The target is the S1 motif domain of the transcription elongation factor SPT6 homolog from Arabidopsis thaliana: GRIVQASVRRLQNGRAICVLDSGLTGMLMKEDFSDDGRDIVDLADQLKEGDILTCKIKSIQKQRYQVFLICK

The starting binder is an antibody Fv: VH: QVQLVQSGAEVKKPGASVKVSCKAFGYTFTKSFIHWVRQAPGQGLEWVGWIYPKSGKTKYAQKFQGRVTMTRDTSISTAYMELSRLRSDDTAVYYCARLWDRVSVRQKEVWGQGTMVTVSS VL: DIQMTQSPSSVSASVGDRVTIACRASQDVDGFVNWYQQRPGKAPQLLIYAASFLQSGVPSRFSGSGSGTDFTLTINSLQPEDFATYYCQQGYKGIRTFGGGTKLEIK

Structure prediction before any mutation:
């Protein structure tokens, strides 16, 4: 549930692969992008490499040094 | 330069309607919400609603449901707010703004210059 | 709609003072609380976003904290340019609500 900033590194297959300040990989799925009423068909319509998101950690996969993000 | 430029001041009588325009420059108009916020003289900020220009989808504060209509024309990068059945307590400066949100990447907040709407008999 | 209760409504303070301003949301807003400064005759300017992140160009004497329903803006060592009105704003699930404002006046 902690709020973090994540830099978008790559966009693919309905998700954004990001890097957190800690060096962890953050994964943002399309369905976790927003709930403010925007209709997202493709994350690439909204995001580009290098963009910075301010989101929550949804879950942690410690053995892979990865987290899932939620921005809604 | 990224900016939002609003239409000029309006004087209206009670019961009339007003339509304020907000033209966007310097960014992709369709990819960001346009919010409308008003401020009566000497009073606080009040959110009216937003429009998402790509889809035309809107959300209004409960107080304004039934009296406000937000539209846009993507061909000229312009958003509109229309407020009907005006009364004296609608007298305010009306701002359009591109506000920060959790997915507002690389974008600073941008506020229009404000449009004074005066409702008097 | 979510209500934001901001207190105090006004503060009288001197240059160099530390001031805190509070906002309470009527429900948990998932940390989506922003703080704005407004000088007379001007549009509001964003100071703090997502409860605690400082907007680019904002002096480090401004800080924000809080979670759940309770949020605070702190200004350390007030400067003459800090005398303005401050608003909190929540943005949970696409709806925005401003607090009633806090006018910061010179003593």
């Amino acid at each position: 549930g902690r709020i973090v900033q994540a830099s978008v590194r790559r966009l693919q297959n309905g998700r954004a692969i990001c890097v957190l300040d800690s060096g962890l990989t953050g994964m943002l799925m399309k369905e976790d992008f927003s709930d403010d009423g925007r209709d997202i068909v493709d994350l690439a319509d909204q995001l580009k490499e290098g963009d910075i998101l301010t989101c929550k950690i949804k879950s942690i996969q410690k053995q892979r040094y990865q987290v899932f993000l939620i921005c809604k | 330069q990224v900016q939002l430029v609003q239409s000029g001041a309006e004087v209206k009588k009670p019961g009339a309607s007003v339509k304020v325009s907000c033209k966007a420059f310097g960014y992709t108009f369709t990819k960001s919400f346009i919010h409308w916020v008003r401020q009566a003289p000497g009073q606080g900020l009040e959110w009216v609603g937003w429009i998402y220009p790509k889809s035309g989808k809107t959300k209004y504060a409960q107080k304004f449901q039934g009296r406000v209509t937000m539209t846009r024309d993507t061909s000229i990068s312009t958003a509109y707010m229309e407020l009907s059945r005006l009364r004296s307590d609608d007298t305010a400066v009306y701002y359009c703004a591109r506000l920060w949100d959790r997915v507002s990447v690389r974008q600073k907040e941008v506020w229009g210059q404000g449009t004074m709407v005066t409702v008097s008999s | 709609d979510i209500q934001m209760t901001q207190s105090p409504s006004s503060v009288s303070a001197s240059v160099g003072d530390r001031v805190t301003i509070a906002c309470r949301a009527s429900q948990d807003v998932d940390g989506f609380v922003n703080w704005y400064q407004q000088r007379p005759g001007k549009a509001p300017q964003l100071l703090i976003y997502a409860a605690s992140f400082l907007q680019s160009g904002v002096p480090s004497r401004f800080s924000g904290s809080g979670s759940g329903t309770d949020f605070t803006l702190t200004i350390n060592s007030l400067q003459p340019e800090d005398f303005a009105t401050y608003y909190c704003q929540q943005g949970y699930k696409g709806i925005r609500t401003f607090g009633g404002g806090t006018k910061l006046e010179i003593k």

Binder residues are marked HC (heavy chain) or LC (light chain) and numbered sequentially along each chain; unmarked residues belong to the target. One side of the site is a polar stretch of loop and helix, where HC F33, HC W50 and HC Y52 gather around D36 and R38, and HC K31 reaches D45. The other is a strand surface, where CDR-H3 runs along D51, L53 and T54 and the light chain covers I3, Q5 and K56.

All structures and effects on binding are computational judgments, drawn from a prediction model's assessment of the interface rather than from measurement. Each round is compared with the parent sequence, the best design up to that point.

The first round introduces LC G91N in CDR-L3, and the modelled interaction gets stronger. Neither residue makes a lasting contact with the target, but LC F32 now rests against I3 and K56, and LC A50 against I3. The effect may therefore be indirect, through the positioning of neighboring loops. The substitution is kept.

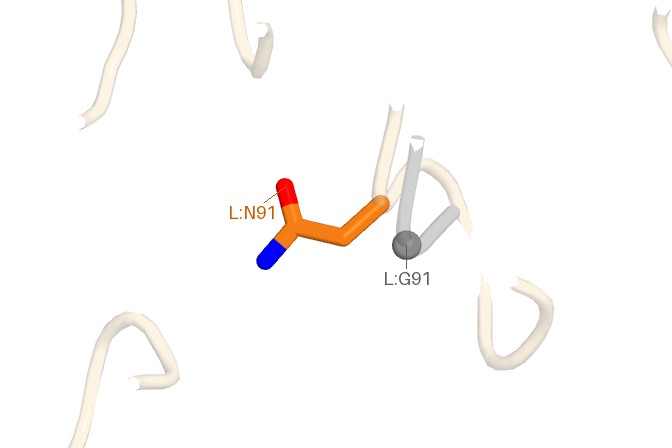
LC G91N, with no target residue near enough to draw; close-ups show the old side chain in gray, the new in orange and target residues in blue. In every panel, a dashed line is a polar contact in that particular model; the text follows the consensus of the predictions, so the two can differ.

Adding HC V105T and LC F32W gives what is expected to be a stronger binder, and both enter the parent sequence. In CDR-H3, valine lay against D51, whereas the similarly sized threonine lies against I52 and hydrogen bonds with I52 and T54, its hydroxyl suiting the polar groups of this strand. In CDR-L1, tryptophan retains I3 and K56 and extends to T54. The credit cannot be divided between them.

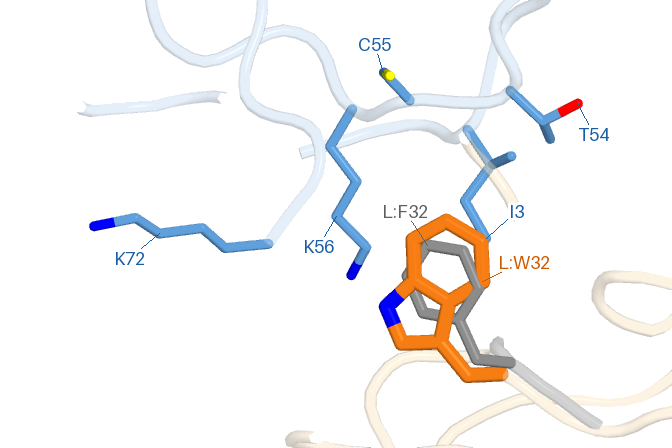
LC F32W beside I3, T54, C55, K56 and K72.

HC K31D with LC Y49H leaves predicted binding about the same. The CDR-H1 aspartate gives up lysine's hydrogen bond to the D45 backbone, while the framework histidine bonds to T54 where tyrosine bonded to Q5. HC T105 loses its bonds to T54, perhaps offset by a new salt bridge from HC R106 to D51. Neither substitution is retained.

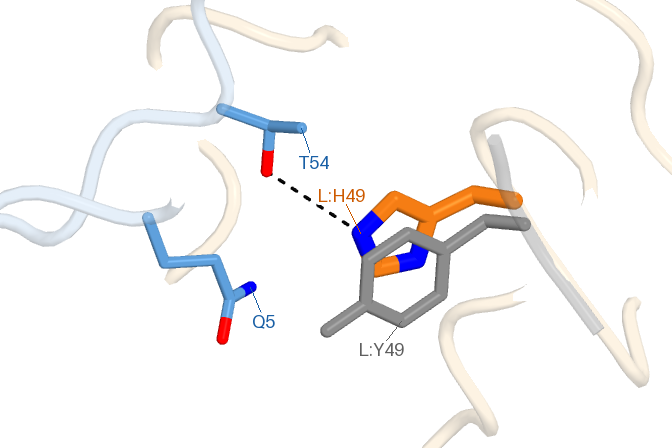
LC Y49H with Q5 and T54.

When HC Y52E is paired with LC G31M, the modelled interaction gets weaker. The CDR-H2 glutamate stays against R38 but exchanges tyrosine's hydrogen bond to Q46 for one to the D39 backbone, and methionine settles onto I3, which glycine only grazed. Nearby, HC W50 parts from D36 and HC K57 from G37. These losses may outweigh new CDR-L3 contacts with D35, and the parent sequence stands.

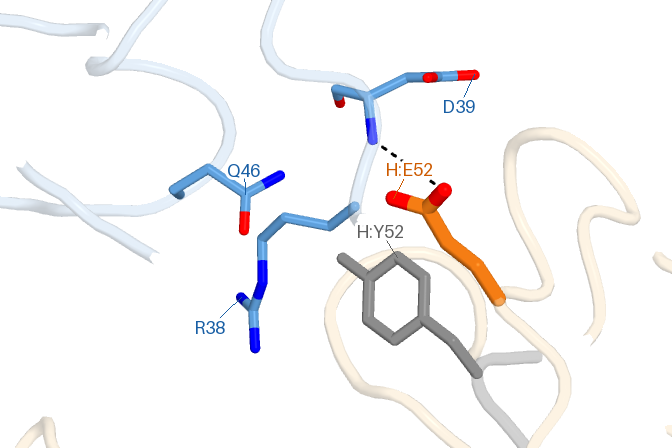
HC Y52E near R38, D39 and Q46.

LC W32Y strengthens the modelled interaction and is carried forward. Like tryptophan, tyrosine sits against I3 and K56, but it replaces packing against T54 with a hydrogen bond to that residue's backbone. A ring tipped with a hydroxyl seems well matched to a surface where nonpolar groups lie beside accessible backbone.

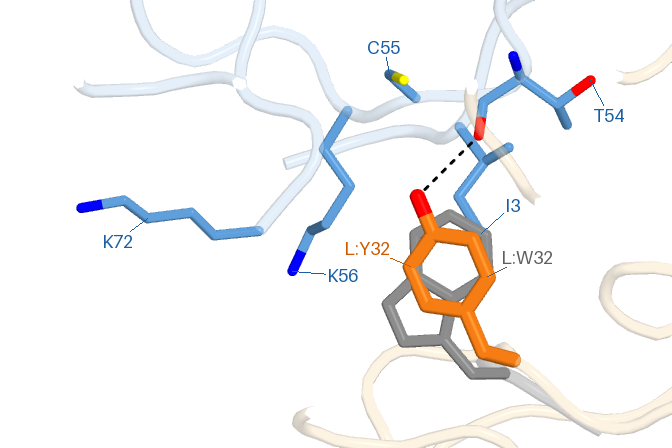
LC W32Y among I3, T54, C55, K56 and K72.

The HC V103A variant is expected to be a weaker binder and is set aside. Valine at this CDR-H3 position fits against a hydrophobic cluster of the target's F33, L53 and C71, of which alanine reaches only F33. The shorter side chain probably leaves the patch underfilled.

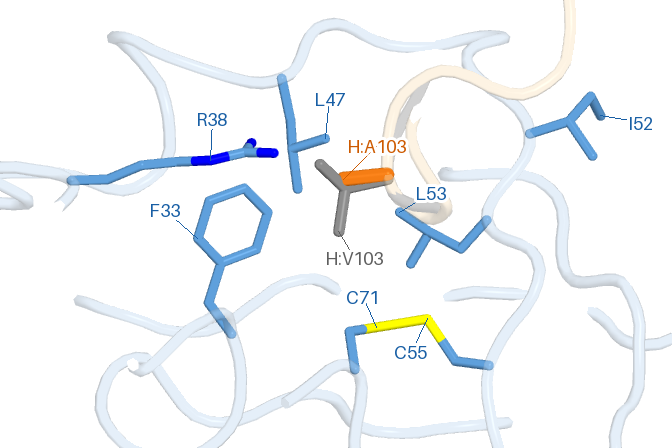
HC V103A and its target surroundings, including F33, L53 and C71.

LC D30L makes no appreciable difference to predicted binding and is not adopted. The CDR-L1 aspartate formed a salt bridge with K56; leucine still leans on that lysine and hydrogen bonds to it through its own backbone. The charge pair thus appears dispensable in this setting.

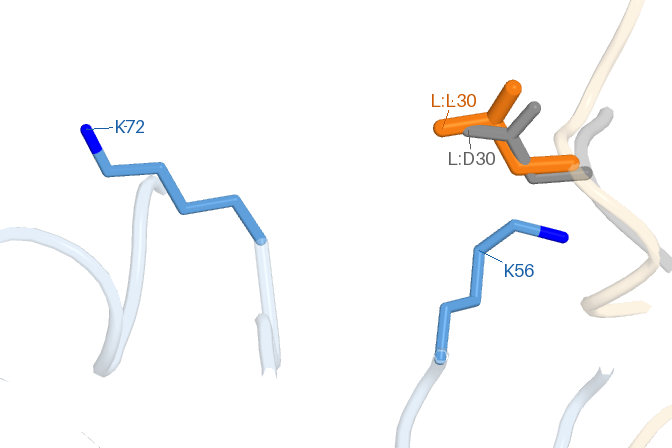
LC D30L next to K56 and K72.

With LC Y32I, the modelled interaction gets much weaker. Isoleucine only brushes I3, and both the K56 contact and the bond to the T54 backbone disappear. LC Y49 and LC F53 also stop packing against T54, and LC A50 against I3, suggesting that the aromatic ring helps seat the surrounding light chain. Tyrosine stays.

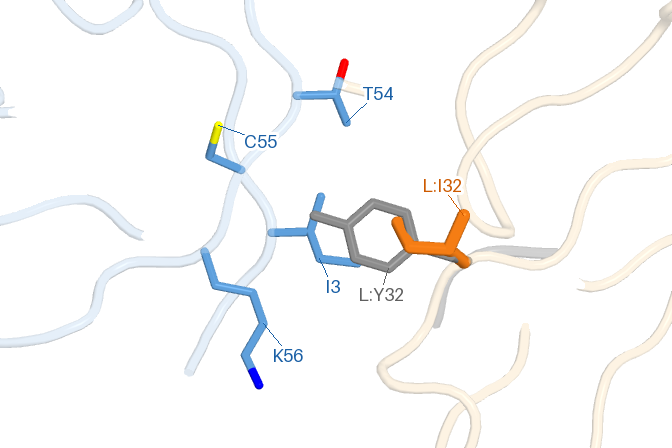
LC Y32I facing I3, T54, C55 and K56.

Predicted affinity holds steady under HC R106K, so the parent sequence keeps its CDR-H3 arginine. Lysine preserves the packing against I52 but not the hydrogen bond to the G50 backbone, which seems to contribute little.

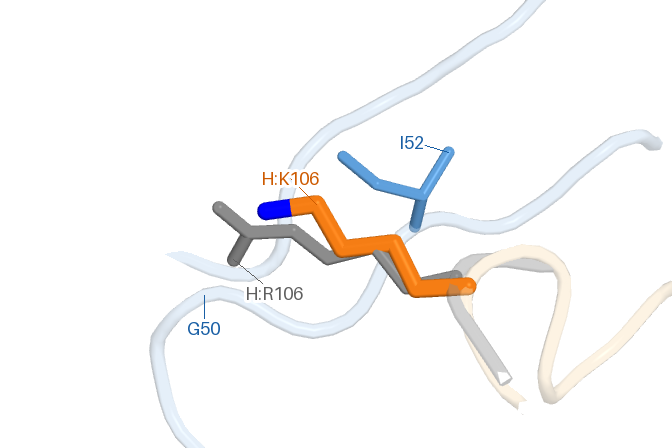
HC R106K alongside G50 and I52.

Combining HC F33Q with LC G31M is expected to yield a far weaker binder. In CDR-H1, phenylalanine rested on D36 and R38; glutamine hydrogen bonds to both and still rests on R38, while methionine again meets I3. These contacts do not explain the decline, although HC V103 does lose C71. Neither substitution can be blamed alone, and both are dropped.

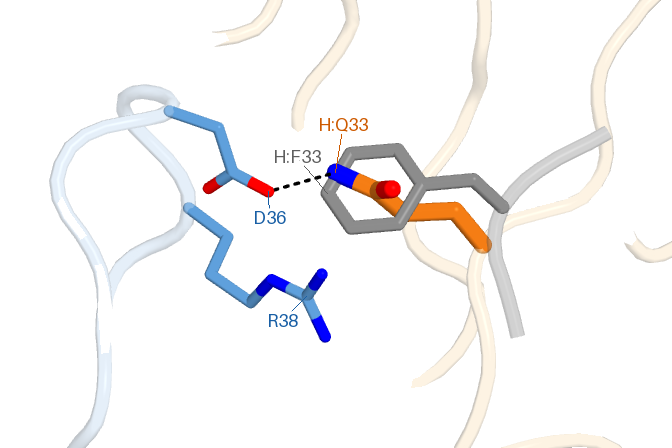
HC F33Q with D36 and R38.

The next round joins HC F33N to HC S104A, and the modelled interaction gets stronger. Asparagine replaces the ring's packing with a hydrogen bond to D36, a plausible fit for this charged loop, and HC K31 gains contact with Q46 despite approaching the like-charged K48. In CDR-H3, alanine only skims I52, as serine did, though it could influence loop shape. The pair passes into the parent sequence with its separate effects unresolved.

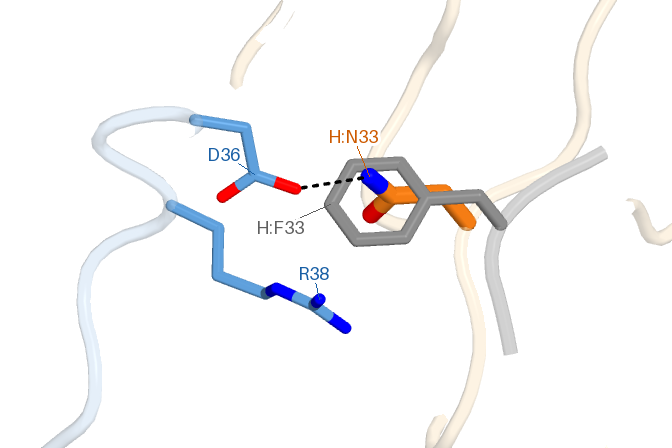
HC F33N beside D36 and R38.

HC N33Q together with HC W100N weakens the modelled interaction sharply and is discarded. Glutamine maintains the bond to D36, but the CDR-H3 asparagine loses tryptophan's contact with T54, and the salt bridge from HC K54 to D45 goes too. Loss of the large ring is a plausible cause, yet HC Q33 has now appeared in two poorly ranked variants and may share the blame.

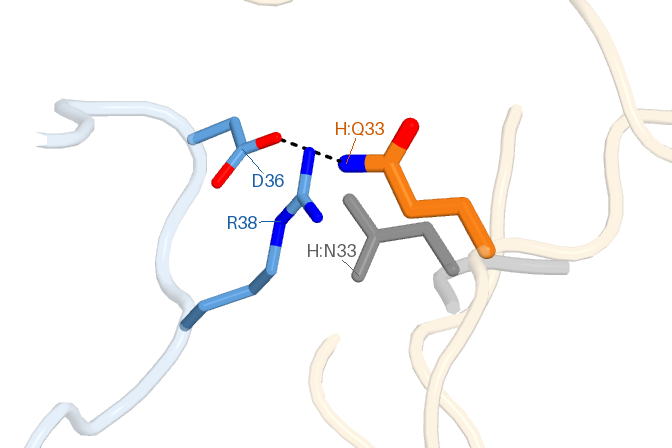
HC N33Q near D36 and R38.

A much weaker binder is expected from HC W50I with LC D30Q, and neither is kept. The CDR-H2 tryptophan covered D36 and R38, whereas isoleucine finds no stable partner. Glutamine forfeits the K56 salt bridge but makes the same contacts as the tolerated LC L30. That comparison points toward the tryptophan as the costlier loss, without proving it.

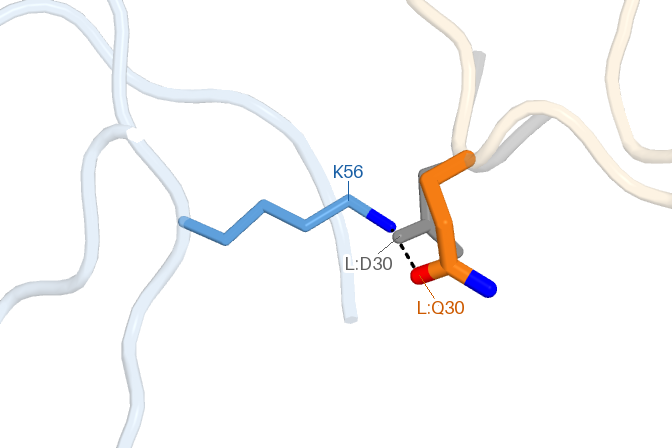
LC D30Q next to K56.

LC Y49S makes the modelled interaction weaker, so the tyrosine remains. Although it belongs to the framework, it hydrogen bonds to Q5 and lies against T54. Serine does neither, presumably because it is too short.

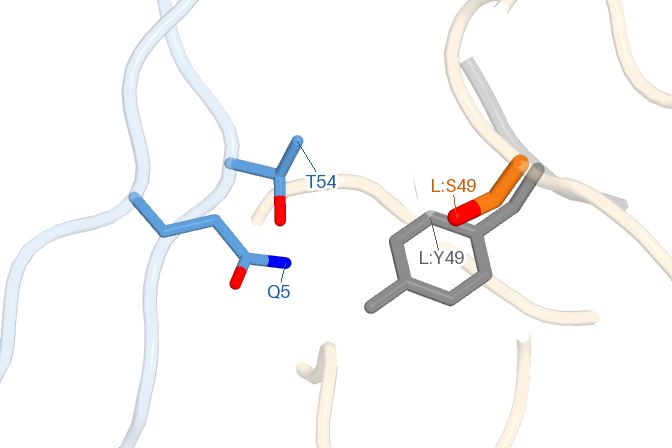
LC Y49S opposite Q5 and T54.

Under HC K57Q and LC K93D, predicted binding falls steeply. The CDR-H2 contact moves from G37 to R38 and D39, the CDR-L3 backbone bond from LC K93 to D35 is lost, and HC N33 releases D36. An added carboxylate may be unwelcome near this acidic loop, but the substitutions are not tested apart. The parent sequence is unchanged.

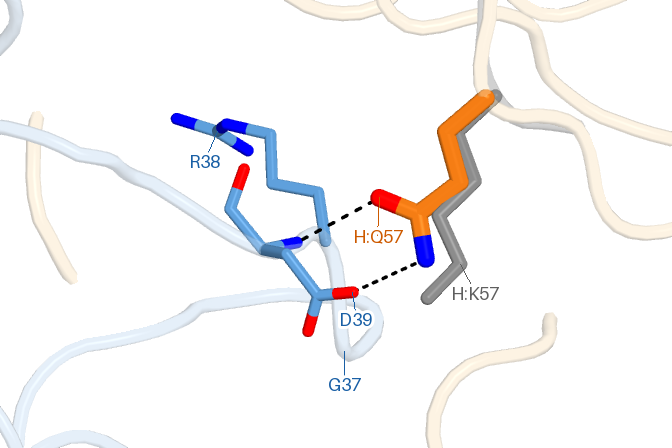
HC K57Q along G37, R38 and D39.

HC K31H with LC G94H is expected to make a far weaker binder and is not taken up. The HC histidine shifts its packing from Q46 to D45, and the LC histidine bonds to the D35 and G37 backbones, where glycine held D35 through its own backbone. Meanwhile HC V103 loses C71, and HC T105 loses bonds to the I52 and T54 backbones. The new rings may win local contacts at the price of displacing CDR-H3.

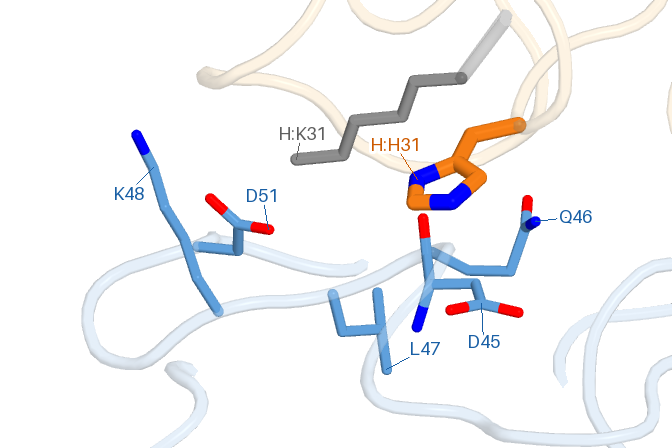
HC K31H amid D45, Q46, L47, K48 and D51.

The best design overall carries HC F33N, HC S104A, HC V105T, LC F32Y and LC G91N, and is expected to be a far stronger binder than the start: VH: QVQLVQSGAEVKKPGASVKVSCKAFGYTFTKSNIHWVRQAPGQGLEWVGWIYPKSGKTKYAQKFQGRVTMTRDTSISTAYMELSRLRSDDTAVYYCARLWDRVATRQKEVWGQGTMVTVSS VL: DIQMTQSPSSVSASVGDRVTIACRASQDVDGYVNWYQQRPGKAPQLLIYAASFLQSGVPSRFSGSGSGTDFTLTINSLQPEDFATYYCQQNYKGIRTFGGGTKLEIK

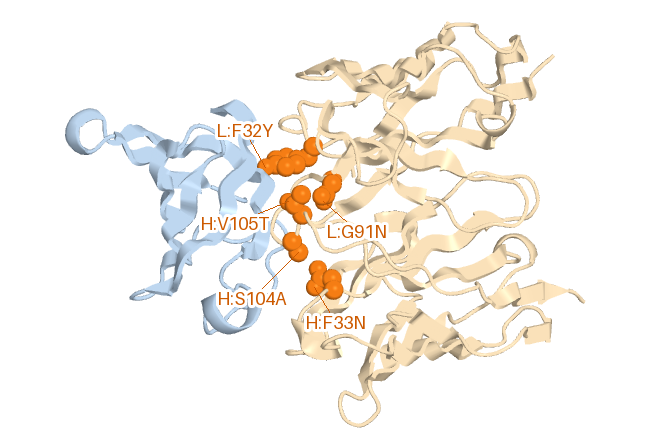
The whole final complex, with the target in pale blue, the binder in pale orange and side chains that differ from the start as orange spheres.

On the strand side of this target, the predictions favor a hydroxyl-bearing aromatic at LC 32 against I3, T54 and K56, a side chain at LC 49 long enough to reach Q5 or T54, and enough hydrophobic bulk at HC 103 to span the target's F33, L53 and C71. They also favor asparagine at LC 91, apparently as indirect support. Paired substitutions argue less directly for threonine at HC 105 beside I52 and T54, asparagine at HC 33 facing D36 (accompanied by alanine at HC 104), and tryptophans at HC 50 and HC 100.

LC 30 tolerates leucine and HC 106 tolerates lysine. The predictions disfavor replacing the ring at LC 32 with isoleucine or truncating HC 103 or LC 49. With less certainty, they also count against glutamine at HC 33, methionine at LC 31, and acidic or bulky replacements where CDR-L3 meets D35.